Minibinder variants against plasmid maintenance system killer

The binder covers a surface made of an exposed β-strand, the positively charged loop that follows it, a hydrophobic patch on a short helix, and part of the acidic C-terminal tail. The target is plasmid maintenance system killer, a protein from Burkholderiaceae.

Target sequence: MIRSLSDKTTAAIYCGQSVHTLPAHIQADALRKLAILDAASSLPDMVAPPANRLEPVLGKRRGHWRVRIKGPWHLCFRFINGEAWDVGIAEYEE

Starting binder, 84 residues: SKKEFEKDANEVIKPYINAIVKDPKLKGVKPEDIVVEAKKNGKDGELSVRMKKPSKFDLEFKKIATETFGQYEDAFQNVIDKYN

Folding the sequences together gives this model.
């Protein structure tokens, strides 16, 4: 279950709105990935499907995980006690 | 430098890979079947963890890599911090 979003862009997508700050072609995939995260009860639920490419984040966002939306675009989040926090759409180059 | 970062990262990547392949659920998976790459992205660090080729172990590998990561997180973080 998603408990918080990190920014206005992610919140707009989560509510089913289009935004001009993201490529148009990823926005439907972003909403679908948010729905998958919202339904997750534990972090291992995000291991499948393999296309999620669940990976840890280091550095400033240490303690976050990411799953792939499309291309360089990912969903970044903390997962604590069955809940997803600080959920945001982020671009990871290459 | 990029070469120094990669050298330091490899000192953590090697034992991380070895810990993953020790799991009995991955019997037959060898260290050379796995790719782990660390790189900086601004103030974040990225860790890519995958099998080189499609495998019947793909999902179990990912689970075990995720579970094992916690033991190596501080070591990876220290490498990222050294080069920030």
């Amino acid at each position: 279950m998603i408990r918080s979003l990190s920014d206005k862009t992610t919140a707009a997508i989560y509510c089913g709105q289009s935004v001009h700050t993201l490529p148009a072609h990823i926005q439907a995939d972003a909403l679908r990935k948010l729905a998958i995260l919202d339904a997750a009860s534990s972090l291992p639920d995000m291991v499948a499907p393999p296309a999620n490419r669940l990976e840890p984040v280091l550095g400033k966002r240490r303690g976050h995980w990411r799953v792939r939306i499309k291309g360089p675009w990912h969903l970044c989040f903390r997962f604590i006690n069955g809940e997803a926090w600080d959920v945001g759409i982020a671009e990871y180059e290459e | 430098s990029k070469k120094e970062f990669e050298k330091d990262a490899n000192e953590v990547i090697k034992p991380y890979i070895n810990a993953i392949v020790k799991d009995p659920k991955l019997k037959g998976v060898k260290p050379e079947d796995i790719v782990v790459e660390a790189k900086k992205n601004g103030k974040d660090g990225e860790l890519s963890v995958r099998m080189k080729k499609p495998s019947k172990f793909d999902l179990e590998f990912k689970k075990i890599a995720t579970e094992t990561f916690g033991q190596y997180e501080d070591a990876f973080q220290n490498v990222i911090d050294k080069y920030n």

The binder's second strand pairs with the target's strand at Leu58. Its second helix lies across target Leu43, Val47, Pro56, Leu58 and Trp65, and its acidic side chains meet target Arg61, Arg62 and Arg66. All structures and effects on binding here come from computation, with nothing measured at the bench.

Each trial mutates the parent, meaning the best binder up to that point, and is compared with it. The first parent is the starting design.

Trial 1. Asp74→Lys reverses a charge in the second helix, where the aspartate forms a salt bridge with target Arg62. The variant is expected to be a weaker binder. Lys74 finds no lasting partner, and neighbouring Glu73 also loses its salt bridge to Arg62. A positive charge is probably unwelcome beside the target's basic loop.

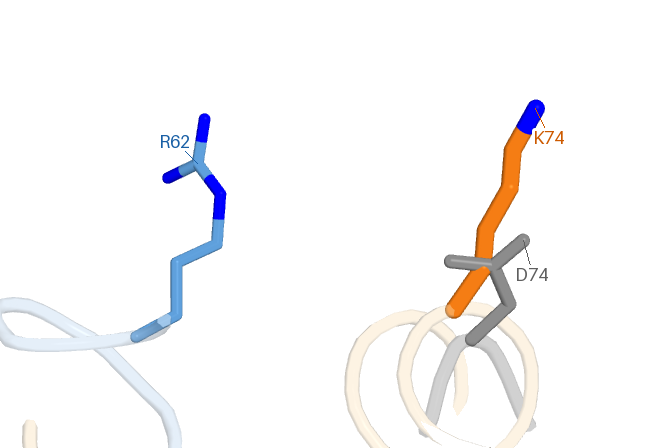
Asp74→Lys near target Arg62, with the old side chain in gray, the new one in orange and the target in blue. These views use one predicted model apiece and draw its polar contacts as dashes; the text counts only contacts that most of the models share.

Trial 2. Asn41→Tyr in the first strand is combined with Thr66→Lys in the second helix. Asn41 grazes target Tyr92 and Glu93, while Thr66 rests against target Leu43 and Trp65. A much weaker binder is expected. Tyr41 only brushes target Glu91, Lys66 lies against target Leu58, and the binder shifts. The backbone bond to Leu58 passes from binder Gly45 to Leu47, and binder Asp44 loses its salt bridge to target Arg61. A long, charged side chain may fit the hydrophobic patch poorly, though either mutation could be responsible.

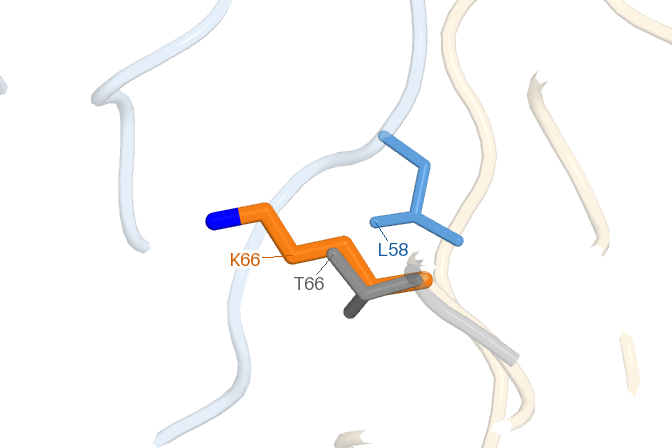
Thr66→Lys near target Leu58, with the old binder laid onto the new pose.

Trial 3. Lys39→Ala shortens a first-strand side chain that makes only glancing contact with target Glu94. The result is expected to be a far weaker binder, and it cannot be placed on the target with confidence. Attraction to the acidic tail or support for the binder's own fold may be involved, but so slight a contact does not explain the loss.

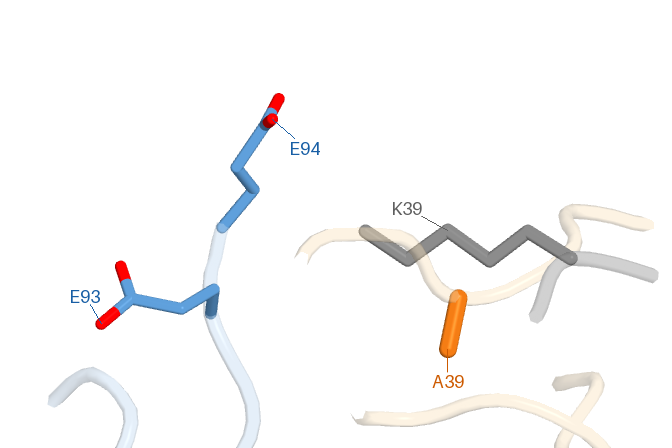
Lys39→Ala near target Glu93 and Glu94, with the variant laid onto the parent's pose.

Trial 4. Lys62→Ile replaces a second-helix residue that lies against target Val47 and hydrogen-bonds to the backbone of target Leu54. This mutation is expected to give a weaker binder. Ile62 touches target Pro44 and Val47 but cannot make the hydrogen bond, although binder Leu47 gains a backbone bond to target Pro56. The site seems to suit a flexible chain with a charged tip better than a branched hydrophobic one.

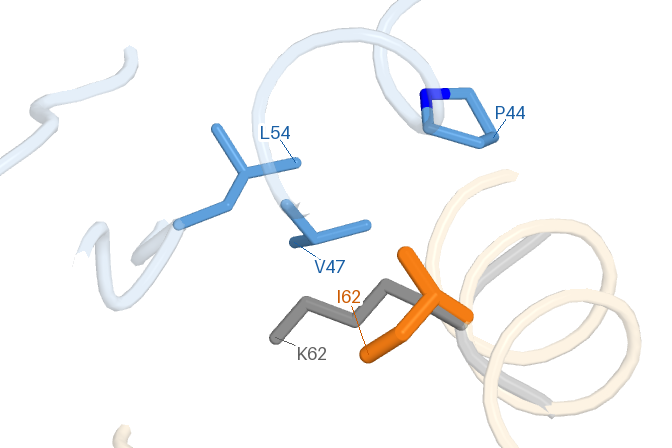
Lys62→Ile with target Pro44, Val47 and Leu54, the old binder superimposed on the new pose.

Trial 5. Lys62→Phe puts an aromatic ring in place of the same lysine, beside target Val47 and Leu54. The expectation is a weaker binder than the parent. The binder adopts a different pose, with Phe62 against target Leu54, Glu55, Pro56 and Trp65. This suggests that the rigid ring is hard to accommodate in the original arrangement.

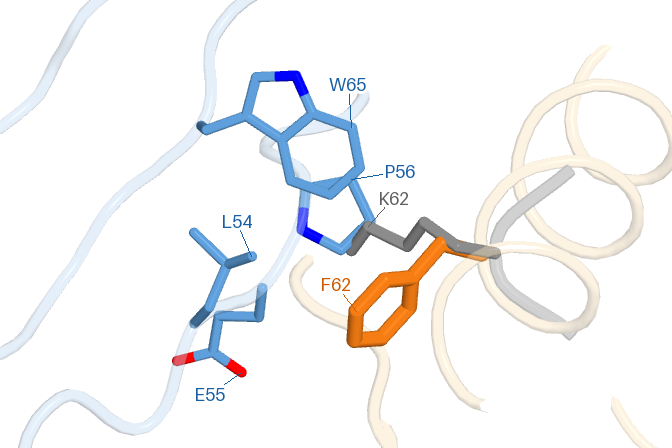
Lys62→Phe with target Leu54, Glu55, Pro56 and Trp65, the old binder superimposed on the new pose.

Trial 6. Lys43→Glu reverses a charge in the loop before the second strand, where the lysine meets target Lys60 only through a bond between backbones. The variant is expected to be a stronger binder. Glu43 keeps that bond, and its side chain now lies along Lys60 and forms a salt bridge with it. Exchanging like charges for opposite ones is the likely benefit. This variant becomes the parent.

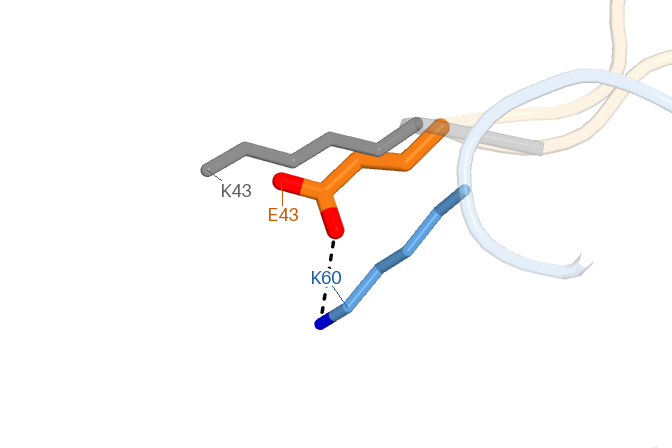
Lys43→Glu beside target Lys60.

Trial 7. Lys62→Trp and Glu73→Thr both alter the second helix. Lys62 touches target Val47 and Leu54, while Glu73 leans on target Arg62 and hydrogen-bonds to the backbone of target Gly63. Together the mutations are expected to make a much weaker binder. Trp62 keeps the lysine's contacts, including the Leu54 hydrogen bond, and adds target Leu43 and Pro44. Thr73 hardly reaches the target, and binder Thr66 and Phe69 lose hold of target Leu43 and Trp65, respectively. Crowding by the ring and a looser grip on the basic loop may both contribute.

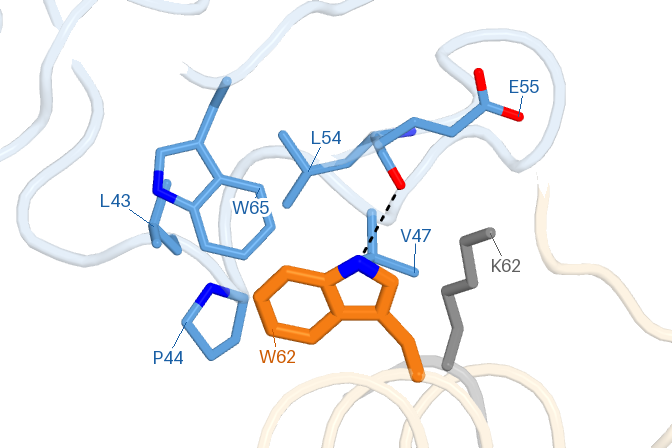
Lys62→Trp among target Leu43, Pro44, Val47, Leu54 and Trp65.

Trial 8. Glu46→Ile changes a second-strand residue that forms a salt bridge with target Arg66. A stronger binder is expected, and Ile46 joins Glu43 in the parent. The isoleucine nestles among target Glu55, Val57, Arg66 and Tyr92, and binder Leu47 gains a backbone bond to target Pro56. β-branched residues favor strands, so broader packing and better strand pairing probably outweigh the lost salt bridge.

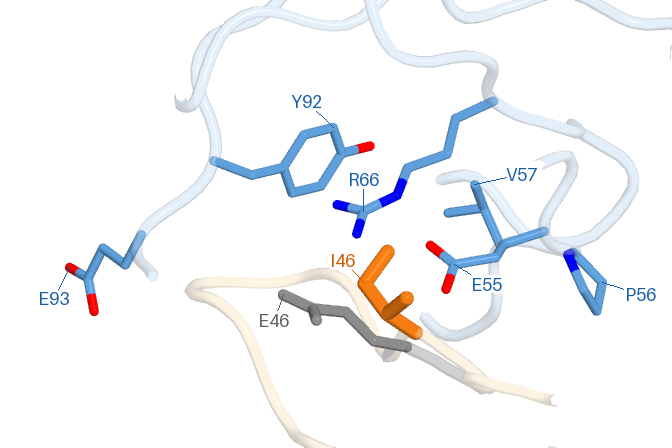
Glu46→Ile among target Glu55, Pro56, Val57, Arg66 and Tyr92.

Trial 9. Asn41→His replaces a residue that, in this parent, touches target Tyr92 and Glu93 and hydrogen-bonds to the latter's backbone. Predicted binding is about the same. His41 retains only the Tyr92 contact, which suggests that the bond to the tail adds little.

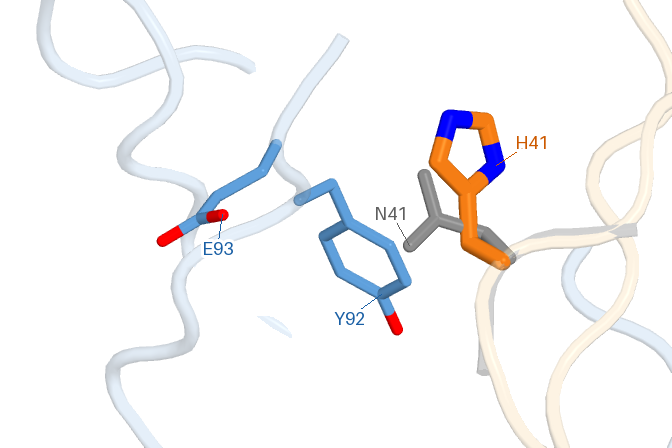
Asn41→His beside target Tyr92 and Glu93.

Trial 10. Asp23→Asn removes a charge from a binder loop position with no persistent target contact. The variant is expected to be neither a stronger nor a weaker binder. Asn23 also stays clear of the target, presumably leaving the interface undisturbed.

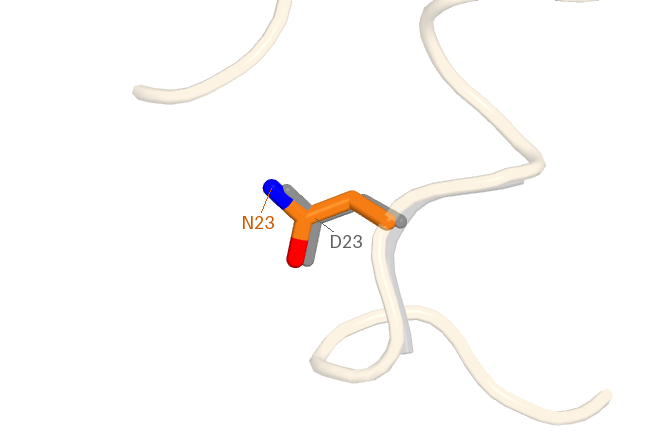
Asp23→Asn, with no target residue close enough to draw.

Trial 11. Asp44→Tyr and Ser48→Arg both fall in the second strand. Asp44 touches target Val57, hydrogen-bonds to target Tyr92, and holds target Arg61 by a salt bridge and a bond to its backbone. Ser48 hydrogen-bonds to target Glu55. The pair is expected to give a comparable binder, so the parent stays. Tyr44 keeps only packing against Tyr92, which binder Asn41 no longer rests on. Arg48 forms a salt bridge with Glu55 but sits near the like charges of target Arg53 and Arg66. Gains and losses may cancel, though neither mutation is tested alone.

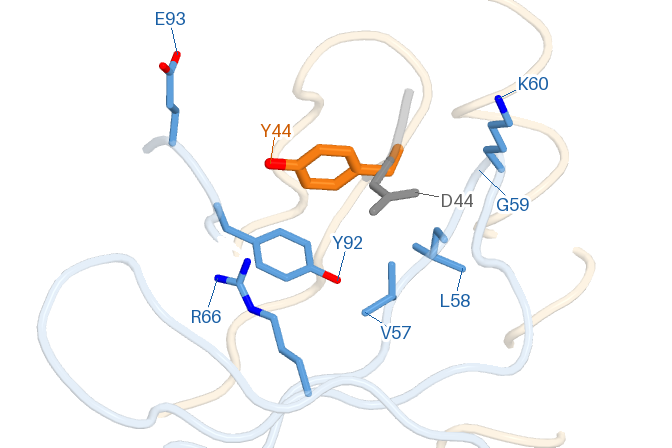
Asp44→Tyr with target Val57, Lys60, Arg66 and Tyr92 among the surrounding residues.

Trial 12. Lys62→Trp, now by itself, replaces the lysine that meets target Val47 and Leu54. It is expected to yield a weaker binder. The ring spreads over target Leu43, Pro44, Val47, Leu54 and Trp65 without the Leu54 hydrogen bond, and binder Glu73 gains a salt bridge to target Arg62. However, binder Leu47, Thr66 and Phe69 lose their packing against target Pro56, Leu43 and Trp65, respectively. As in trial 7, tryptophan appears to win contacts at its neighbours' expense.

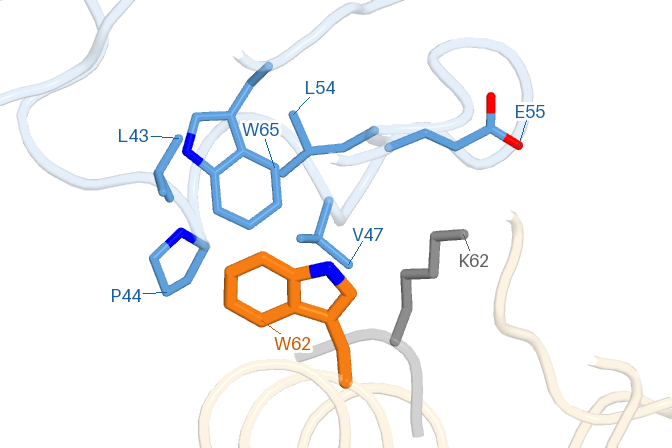
Lys62→Trp with target Leu43, Pro44, Val47, Leu54, Glu55 and Trp65.

Trial 13. Phe69→Val puts a smaller side chain in the second helix, where the ring spans target Pro56, Leu58 and Trp65. The valine variant is expected to be a weaker binder. It still reaches Pro56 and Trp65 but not Leu58, and binder Glu73 loses its bond to target Gly63. Valine probably fills this hydrophobic space less well, and it is also less suited to a helix.

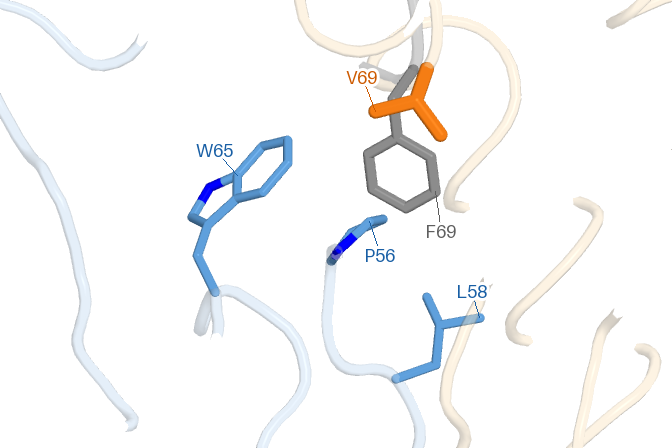
Phe69→Val against target Pro56, Leu58 and Trp65.

Trial 14. Glu43→Tyr replaces the salt-bridge partner of target Lys60, and Phe76→Tyr adds a hydroxyl to a second-helix ring resting on target Leu58. A far weaker binder is expected. Both tyrosines keep those neighbours, but the salt bridge disappears and binder Leu47 comes away from target Pro56. Binder Lys39 and Arg50 also end up near the like charges of target Arg66 and Arg53. The lost charge pair and loosened strand are plausible causes, but each mutation's share is unknown.

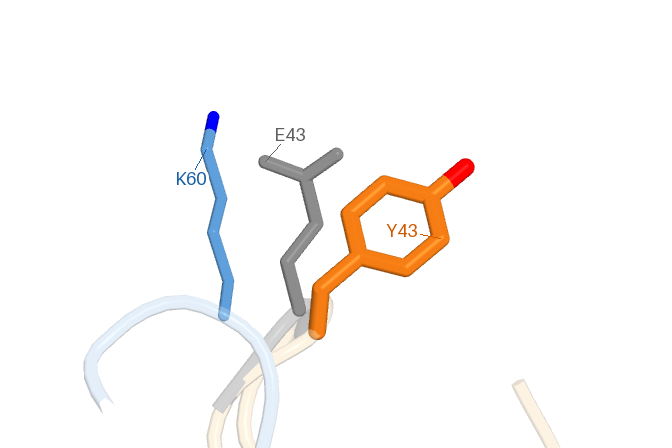
Glu43→Tyr beside target Lys60.

Trial 15. Ala38→Leu and Gly45→Tyr enlarge residues in the first and second strands. Ala38 has no stable target contact, and Gly45 meets target Leu58 only through a backbone bond. The double mutant is expected to be a stronger binder. Tyr45 keeps the bond and lays its ring against Leu58, which Leu38 just brushes. Fuller burial of that leucine is a likely reason, although the credit belongs to the pair. Both mutations pass into the parent.

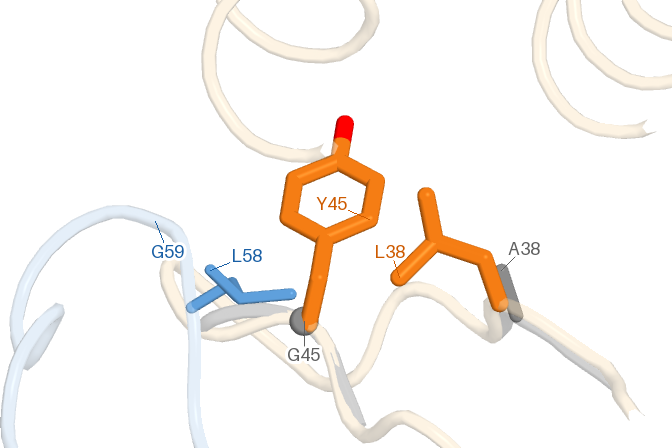
Gly45→Tyr and Ala38→Leu near target Leu58 and Gly59.

Trial 16. Glu67→Asn shortens and neutralizes a second-helix residue lying against target Pro44. Little change in binding is expected. Asn67 only skims the proline, so close contact here appears dispensable.

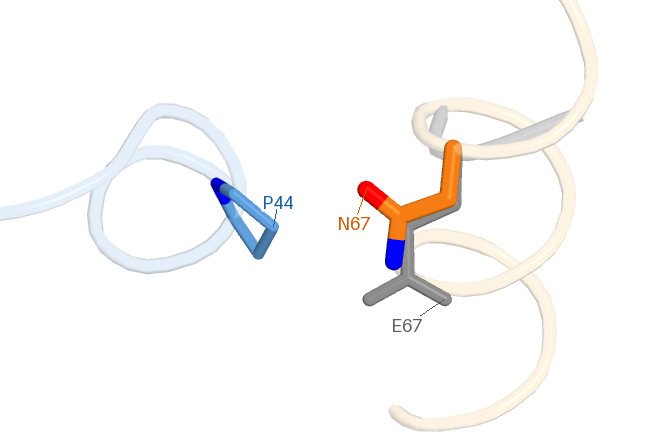
Glu67→Asn beside target Pro44.

Trial 17. Phe69→Tyr adds a hydroxyl to the ring that covers target Pro56, Leu58 and Trp65. The variant is expected to bind about as well as the parent, which is kept. Tyr69 holds Pro56 and Trp65 but not Leu58, and binder Glu73 gains a salt bridge to target Arg62. Since valine also gives up Leu58, aromatic bulk may matter more than that particular contact.

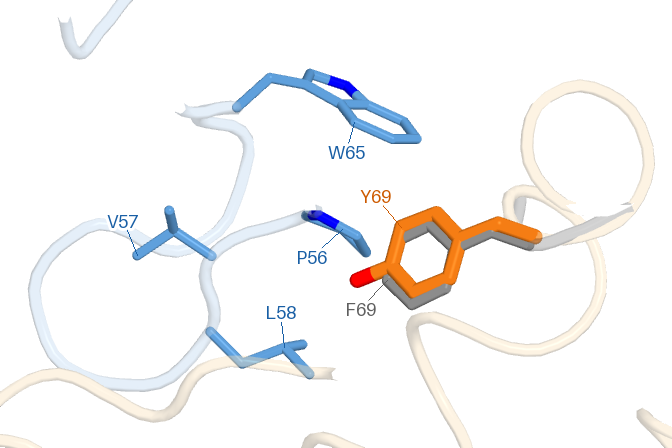
Phe69→Tyr with target Pro56, Val57, Leu58 and Trp65.

Trial 18. Tyr45→Gly and Ile46→Glu restore starting residues in the second strand. Tyr45 covers target Leu58, and Ile46 sits among target Glu55, Val57, Arg66 and Tyr92. This combination is expected to be a much weaker binder. Gly45 keeps only its backbone bond. Glu46 regains the Arg66 salt bridge and still touches Tyr92 but leaves Glu55 and Val57, and binder Leu47 loses its backbone bond to target Pro56. In keeping with trials 8 and 15, packing along this strand seems worth more than the charge pair.

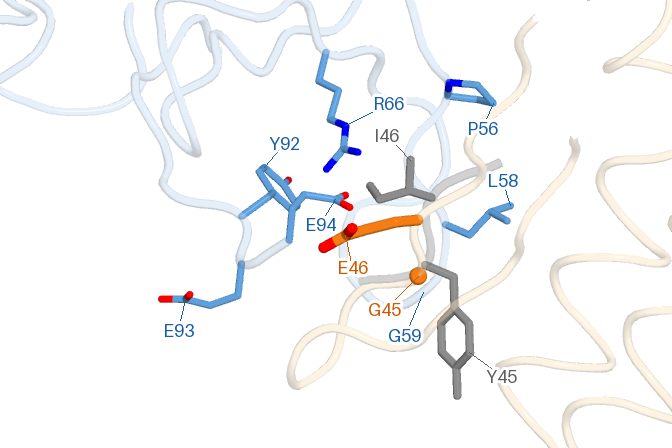
Ile46→Glu and Tyr45→Gly near target Pro56, Leu58, Arg66 and Tyr92.

Trial 19. Lys63→Met removes the charge from a second-helix side chain lying across target Pro44 and Val47. A binder of similar strength is expected, and the parent is retained. Met63 keeps both contacts, while binder Glu73 trades its bond to target Gly63 for a salt bridge with target Arg62. The lysine's hydrocarbon stem probably does the work here, and methionine can stand in for it.

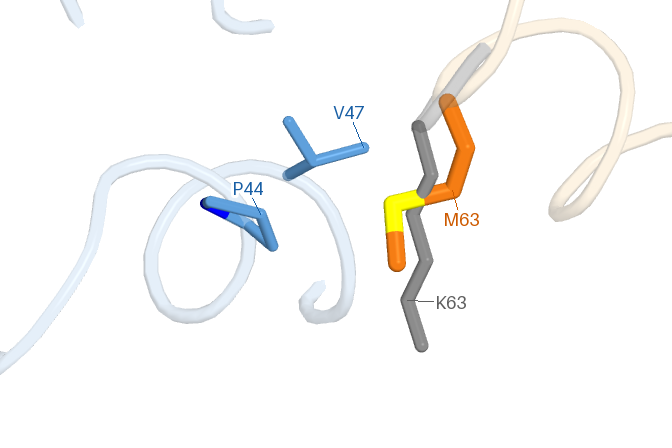
Lys63→Met against target Pro44 and Val47.

The best design overall is the variant from trial 15, carrying Ala38→Leu, Lys43→Glu, Gly45→Tyr and Glu46→Ile. It is expected to be a much stronger binder than the starting design, and its interface is modelled with confidence.

Final binder: SKKEFEKDANEVIKPYINAIVKDPKLKGVKPEDIVVELKKNGEDYILSVRMKKPSKFDLEFKKIATETFGQYEDAFQNVIDKYN

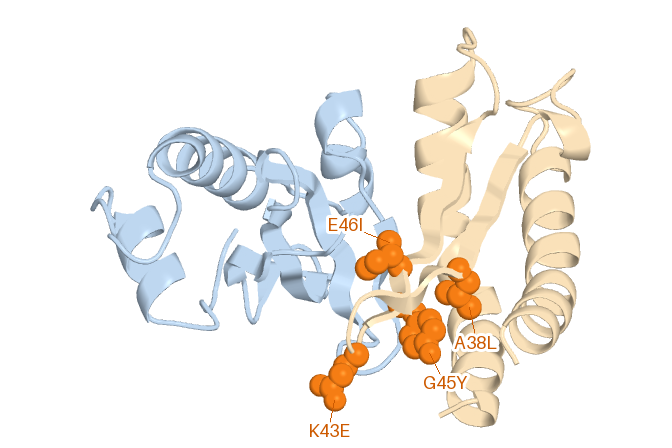
The whole final complex, with the target in pale blue, the binder in pale orange and the side chains that differ from the start as orange spheres.

The predictions favor a binder strand whose backbone pairs with target Pro56 and Leu58 and whose side chains cover the surface alongside. That means a β-branched hydrophobic residue at binder position 46 and tyrosine at 45, the latter tested only together with leucine at 38. Facing the basic loop, they favor acidic residues at binder positions 43 and 74, paired with target Lys60 and Arg62. Along the binder's helix they favor an aromatic ring at 69 and lysine at 62, with Thr66 on the hydrophobic patch and Phe76 and Ile80 over target Leu58. Binder positions 23, 41, 63 and 67 tolerate the single substitutions tried.

The predictions argue against positive charge at binder positions 43 and 74, branched or aromatic hydrophobic residues at 62, a small side chain at 69, and trimming Lys39 to alanine. Lysine at 66, threonine at 73 and tyrosine at 76 also call for caution, although each appears only in a double mutant.